# Fitting a minibinder to an archaeal DUF2769 domain-containing protein

How do you bind a surface that mixes nonpolar side chains, charged groups and exposed loop backbone? That is the problem posed by this site on a DUF2769 domain-containing protein from Archaea: burying nonpolar surface is generally favorable, but any polar group buried with it needs a partner.

Target: MDKKEAVKLCMCGKCPSYIECKEEIAFCLSTTGKSKCIKEEKGCLCPGCPVHEKMGFKHVYYCMRGNEKDQYAKK

Starting 78-residue minibinder: GRPGRHLPGMSEAELRRRIAFFLGLSVEFVRRYRRRVRRLIRAAERIPDYSARYRRDLREMLVNAELFLEYRERLAAN

The predicted pose of the binder on its target:
């Protein structure tokens, strides 16, 4: 899945944790990285996100905790 | 008993707070969300030392989705 398609399908903008600050969404992608603006975990839509399902991801709160690889490394 | 209560002792105010997150979403979306959360919980069981905080987050997400779907089923039944 390329980044353009991922941004179209991404649910981050509808997430209650989201803070709009000119960051590109799809924080779960390694090319995007975690948010510098989102500071509080107020709920997460990632399990219902088509990008999350299509990529086979296992974690949540990528906006705060980092991408899939980062979250496995942190334990 | 009172069928349709998932958590004994939960107030109506707490119920509304937990499901408010989903109220703008379709029942179909939340059903898919619940299914995916269940799969994530199962996957986490196979990952040693998967964070206790993350496991708790997944379980809370599941409970909230189930509460929403039960609430919507009750409305549809009336």
């Amino acid at each position: 899945m390329d980044k353009k398609e991922a941004v179209k399908l991404c649910m981050c903008g509808k997430c209650p944790s989201y803070i709009e600050c000119k960051e590109e969404i799809a924080f779960c992608l390694s090319t995007t990285g975690k948010s510098k603006c989102i500071k509080e975990e107020k709920g997460c839509l990632c399990p219902g996100c088509p990008v999350h399902e299509k990529m086979g991801f296992k974690h949540v709160y990528y906006c705060m905790r980092g991408n899939e690889k980062d979250q496995y490394a942190k334990k | 008993g009172r069928p349709g209560r998932h958590l004994p002792g939960m107030s109506e105010a707490e119920l509304r707070r937990r499901i408010a997150f989903f109220l703008g979403l379709s029942v179909e979306f939340v059903r898919r969300y619940r299914r995916r959360v269940r799969r994530l919980i199962r996957a986490a069981e196979r990952i040693p030392d998967y964070s206790a905080r993350y496991r708790r987050d997944l379980r809370e997400m599941l409970v909230n989705a189930e509460l929403f779907l039960e609430y919507r089923e009750r409305l549809a039944a009336n």

All structures and binding outcomes here are computed rather than measured. Each candidate is made from, and compared with, the best design so far, which I call the reference.

## L40S

Introduce L40S and you get a predicted decline in binding. In binder helix 2, L40 rests against target P47, H52 and K58. The serine variant cannot be placed reliably, so lost nonpolar packing is only a plausible explanation. Leucine stays.

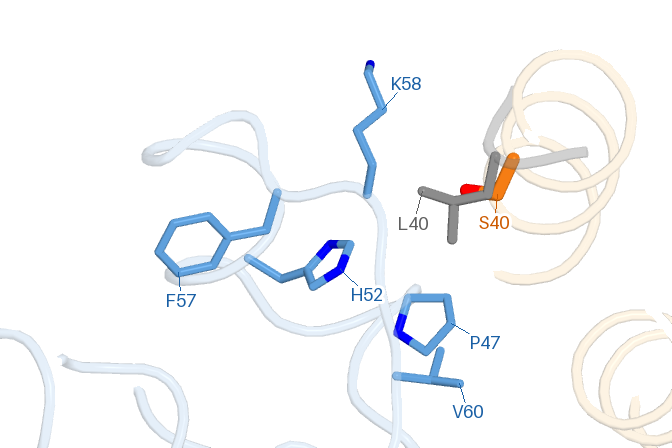
L40S beside target P47, H52 and K58, with the old side chain gray, the new one orange and target residues blue. Here and below, any dashes link polar atoms that lie close in one sampled model; some don't hold up in repeat predictions, and the text doesn't count them.

## L23P

Predicted binding for L23P: likely better than that of the reference. The loop leucine has no consistent partner, while proline grazes target K14 and P16. Binder F22 and L25 now meet target L45, and binder F21 trades target P16, C44 and L45 for K42. Proline restricts the backbone, so the benefit may come from reshaping the loop. L23P is carried forward.

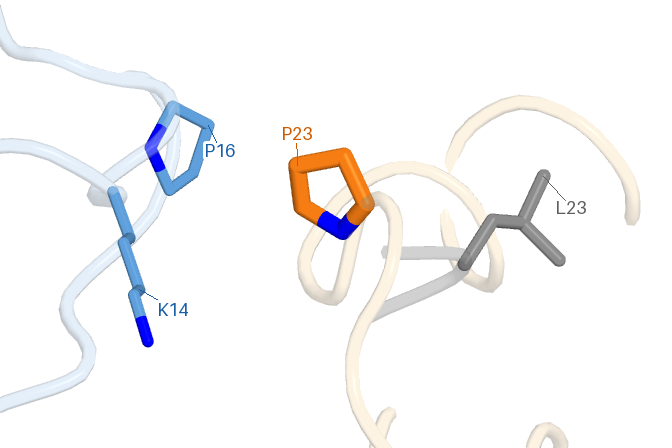
L23P near target K14 and P16, with the old binder overlaid on the new pose.

## Y33R

With Y33R, binding is expected to decrease relative to the reference. This helix 2 tyrosine hydrogen-bonds to the target C44 backbone and lies against C44, L45, P47 and G48. Arginine bonds to the backbones of target C44 and P47 but packs only against P47. The extra bond apparently cannot replace the ring's broad coverage, and tyrosine stays.

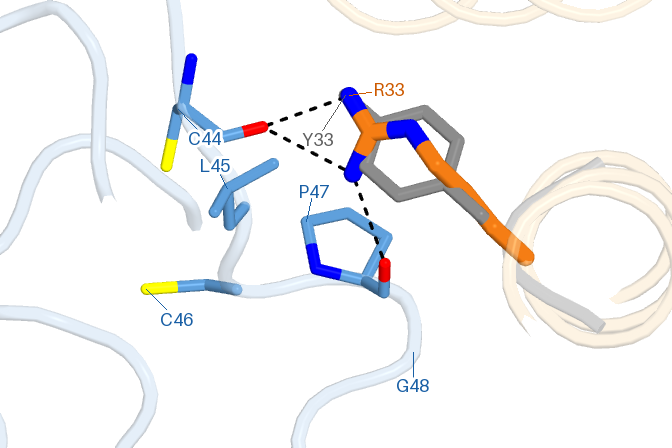
Y33R with target C44, L45, P47 and G48.

## S51Q

Once S51Q is in the sequence, predicted affinity is higher. The loop serine makes no lasting contact, whereas the longer glutamine hydrogen-bonds to the target Q71 backbone and touches A73. Binder I47 also meets target Y72, and binder D49 and Y50 bond to the backbones of target A73 and K58, respectively. A better-seated loop seems to outweigh some losses elsewhere. S51Q joins the reference.

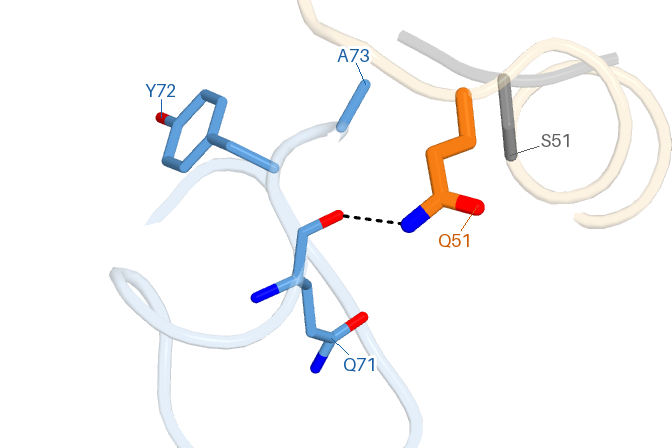
S51Q with target Q71, Y72 and A73.

## A43E

For A43E, the prediction is that binding holds. The helix 2 alanine already touches target K58, and glutamate adds a salt bridge to it. The cost of taking water away from both charges may cancel their attraction. Alanine stays.

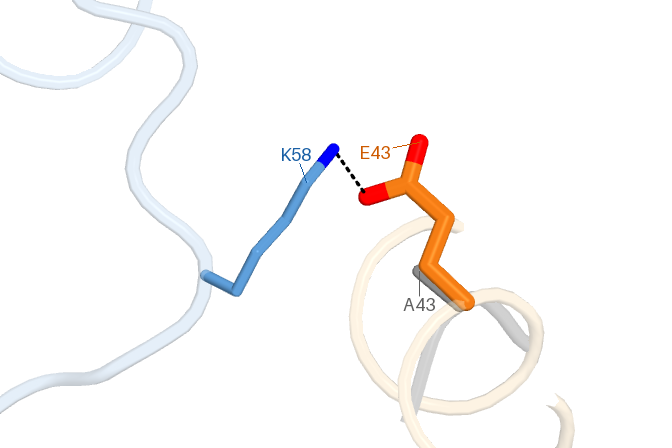
A43E beside target K58.

## Q51R

Introduce Q51R and you get no real shift in modelled binding. Arginine preserves the bond to the target Q71 backbone and the contact with A73, adding packing and a backbone hydrogen bond at target Y72. Either long hydrogen-bond donor seems adequate in this loop. The reference keeps glutamine.

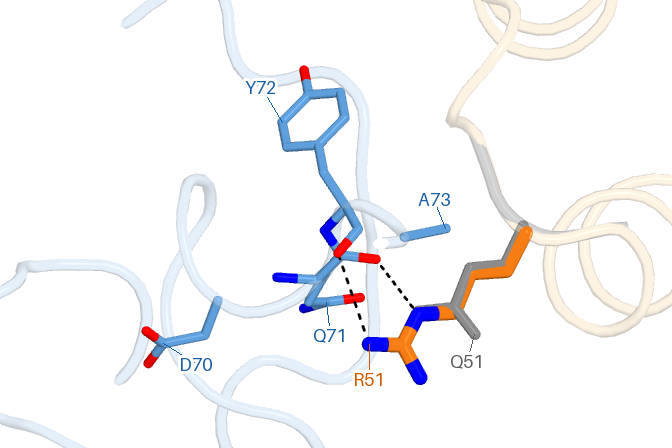
Q51R with target Q71, Y72 and A73.

## R36H

Predicted binding for R36H: likely equal to that of the reference. In helix 2, arginine lies against target P47 and E53. Histidine gives up E53 but still touches P47 and bonds to its backbone, which looks like an even trade. Arginine stays.

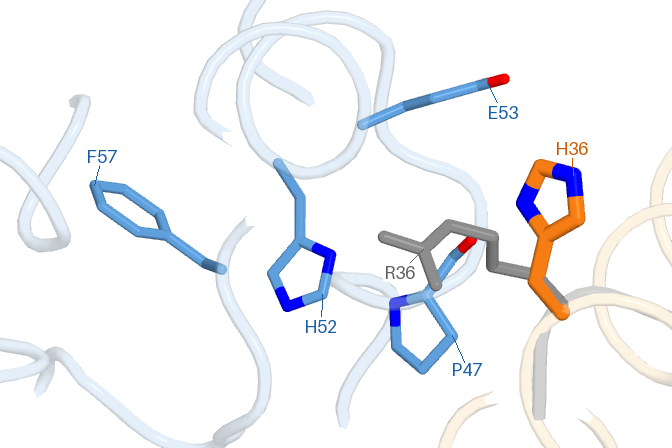
R36H near target P47, H52 and E53.

## M61V

With M61V, binding is expected to stay level. Methionine reaches from helix 3 to target C44, P47 and V60, and the shorter valine loses that reach. New contacts elsewhere, including binder R36 with target H52 and binder Y54 with target H59, may compensate. Methionine is retained.

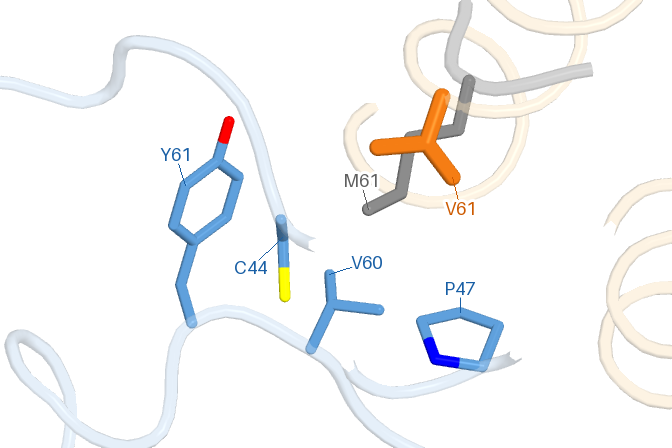
M61V near target C44, P47 and V60.

## F21Y

Once F21Y is in the sequence, predicted affinity is essentially unchanged. Both rings at this loop position sit against target K42 and G43, and the added hydroxyl finds no hydrogen-bond partner on the target. The mutation is not kept.

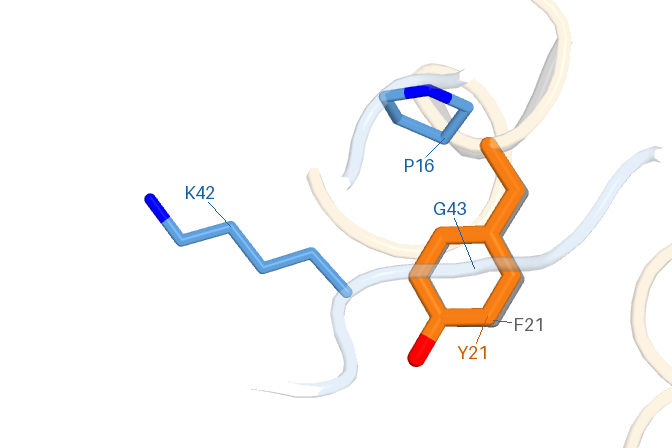
F21Y with target P16, K42 and G43.

## F21P

For F21P, modelled binding holds. Proline keeps target G43 and exchanges K42 for P16, while binder F22 loses target L45 and binder M61 loses target C44. An aromatic ring appears dispensable here, but the reference is unchanged.

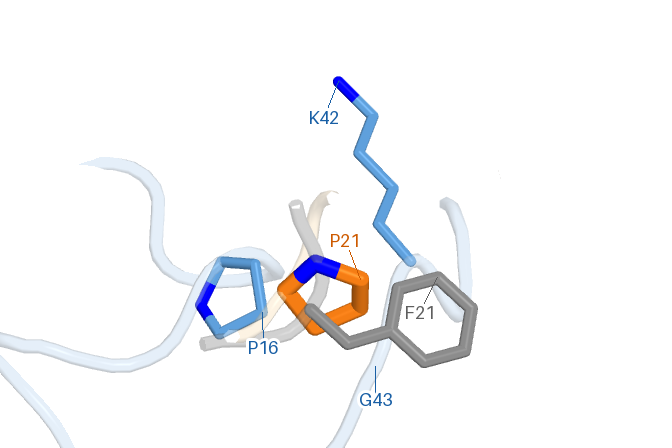
F21P with target P16, K42 and G43.

## Y50A

Introduce Y50A and predicted binding declines. This loop tyrosine bonds to the target K58 backbone and rests against K58 and H59, none of which alanine maintains. Binder I47 and D49 also lose target Y72, and D49 loses its backbone bond to target A73, suggesting that tyrosine steadies the whole loop. It stays.

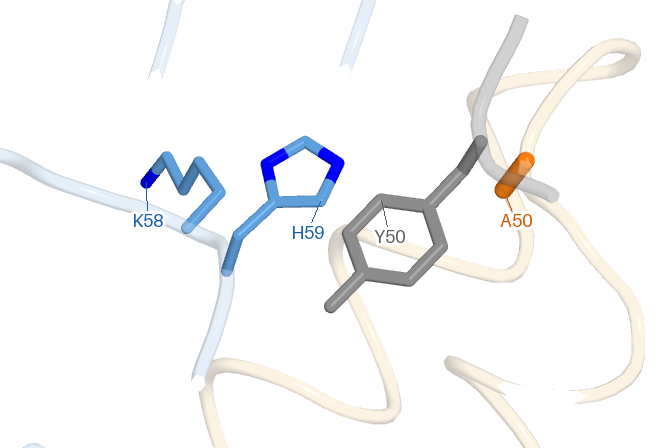
Y50A beside target K58 and H59.

## D57E

Predicted binding for D57E: likely on a par with the reference. The helix 3 aspartate forms a salt bridge with target R65. Glutamate exchanges that for packing against target Y61, and neither acid escapes the like charge of target E41. Aspartate stays.

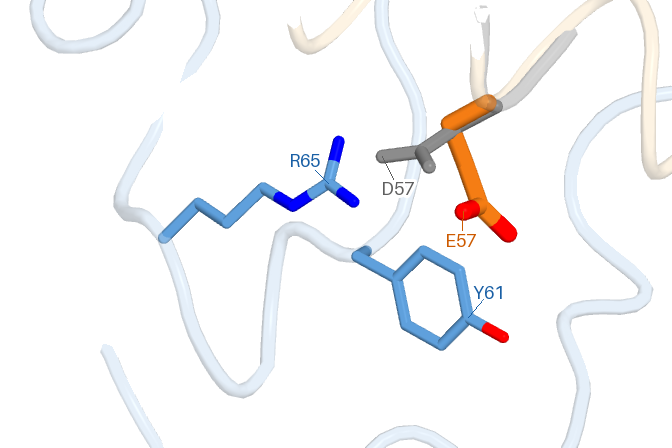
D57E near target Y61 and R65.

## D49H

With D49H, binding is expected to stay level. Both loop residues touch target Y72 and form a backbone-to-backbone hydrogen bond with target A73. That bond needs no particular side chain, which probably explains the tolerance. Aspartate is retained.

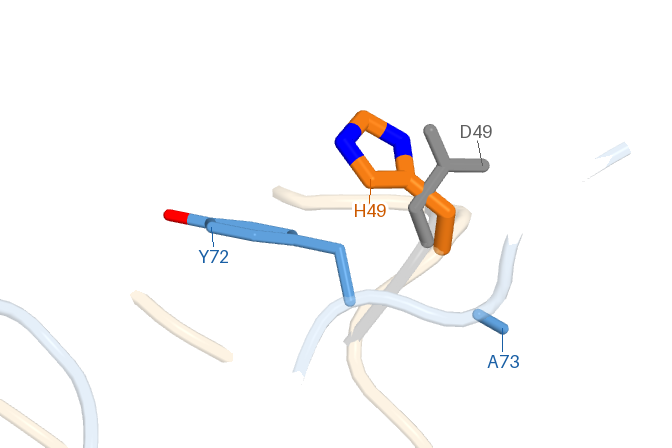
D49H with target Y72 and A73.

## Y50H

Once Y50H is in the sequence, predicted affinity is lower. Histidine is aromatic but does not maintain tyrosine's contacts with target K58 and H59. Binder D49 and Q51 also lose their bonds to the target backbone. Together with the alanine result, this suggests that tyrosine's reach and hydroxyl matter, though neither candidate separates the two. Tyrosine stays.

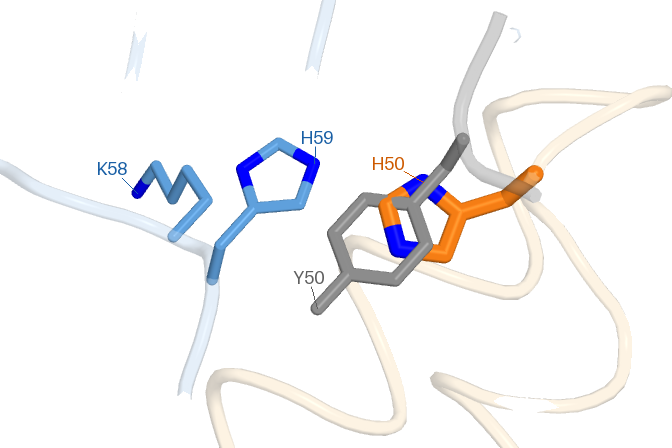
Y50H beside target K58 and H59.

## L67V

For L67V, the prediction is that binding improves. Neither leucine nor valine at this helix 3 position makes sustained contact with the target, so the contacts do not explain the gain. L67V is carried forward.

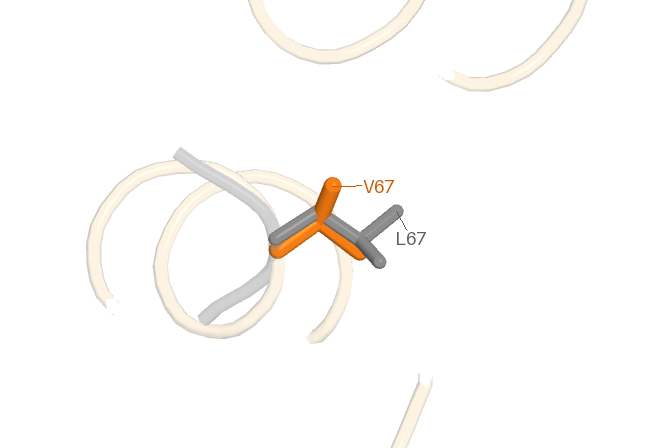
L67V, with no target residue close enough to draw.

## D49N

Introduce D49N and you get no appreciable shift in predicted binding. Asparagine removes the charge while preserving the contact with target Y72 and the backbone bond to target A73. As with histidine, the main chain seems to do the work. Aspartate stays.

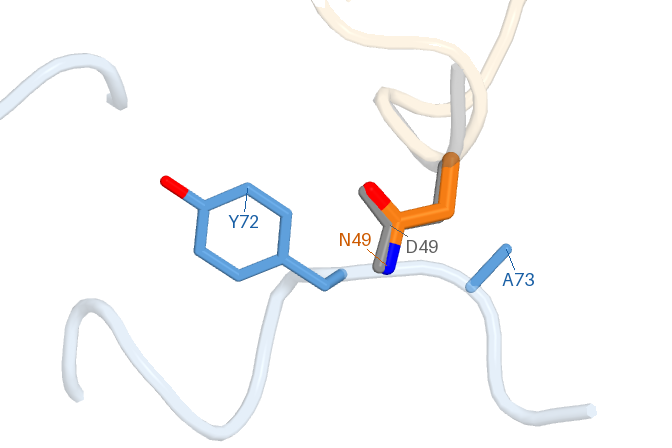
D49N with target Y72 and A73.

## F21P, revisited

Predicted binding for F21P this time: likely better than that of the reference. Phenylalanine touches target K42 and G43, while proline touches only G43, so added contact is not the explanation. Loop stiffening is a possibility, but the same mutation is neutral without L67V, so the benefit may depend on the background. F21P joins the reference.

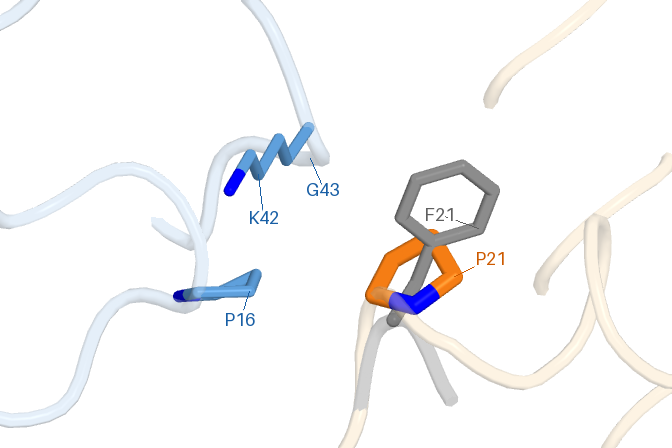
F21P near target P16, K42 and G43.

## V37E

With V37E, binding is expected to decrease sharply. In helix 2, valine sits against target P47, a contact glutamate does not keep. The binder shifts: its P21 and P23 leave target G43 and P16, and its R36 loses a salt bridge to target E53, while its R32 picks up target G48 and E53. The likely cause is the cost of placing a charge against a nonpolar proline ring. Valine stays.

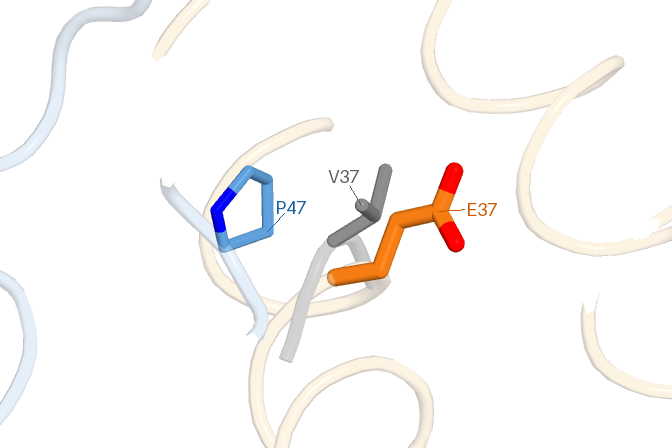
V37E beside target P47.

## What this target wants from a binder

The best design is F21P+L23P+S51Q+L67V. It has a confidently modelled interface and is predicted to bind far better than the start.

Final sequence: GRPGRHLPGMSEAELRRRIAPFPGLSVEFVRRYRRRVRRLIRAAERIPDYQARYRRDLREMLVNAEVFLEYRERLAAN

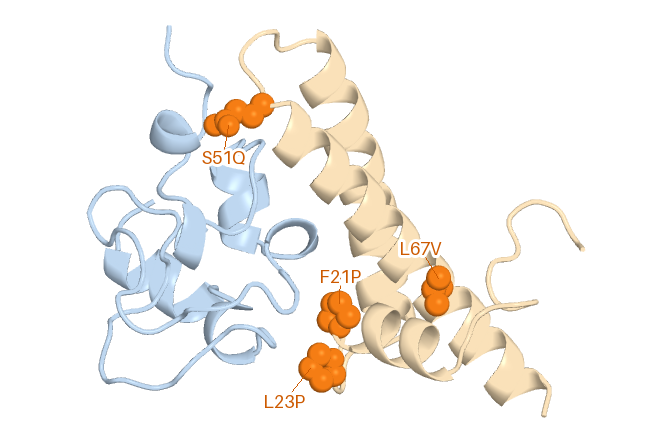
The final complex, with the target pale blue, the binder pale orange and the side chains of F21P+L23P+S51Q+L67V as orange spheres.

The predictions favor nonpolar coverage of target P47 and its neighbors by binder helix 2. That means tyrosine at binder position 33, combining broad packing with a backbone hydrogen bond, and aliphatic side chains at 37 and 40. Avoid arginine at 33, serine at 40 and especially glutamate at 37.

They also favor a binder loop fastened to the target backbone at K58, Q71 and A73. Keep tyrosine at binder position 50, where alanine and histidine both fall short, and a long hydrogen-bond donor such as glutamine or arginine at 51.

Proline at binder position 23 and valine at 67 are favored too, as is proline at 21 in the final background, although direct contacts explain little of this. Binder positions 36, 43, 49, 57 and 61 tolerate the substitutions tried, and an added salt bridge to target K58 brings no predicted gain.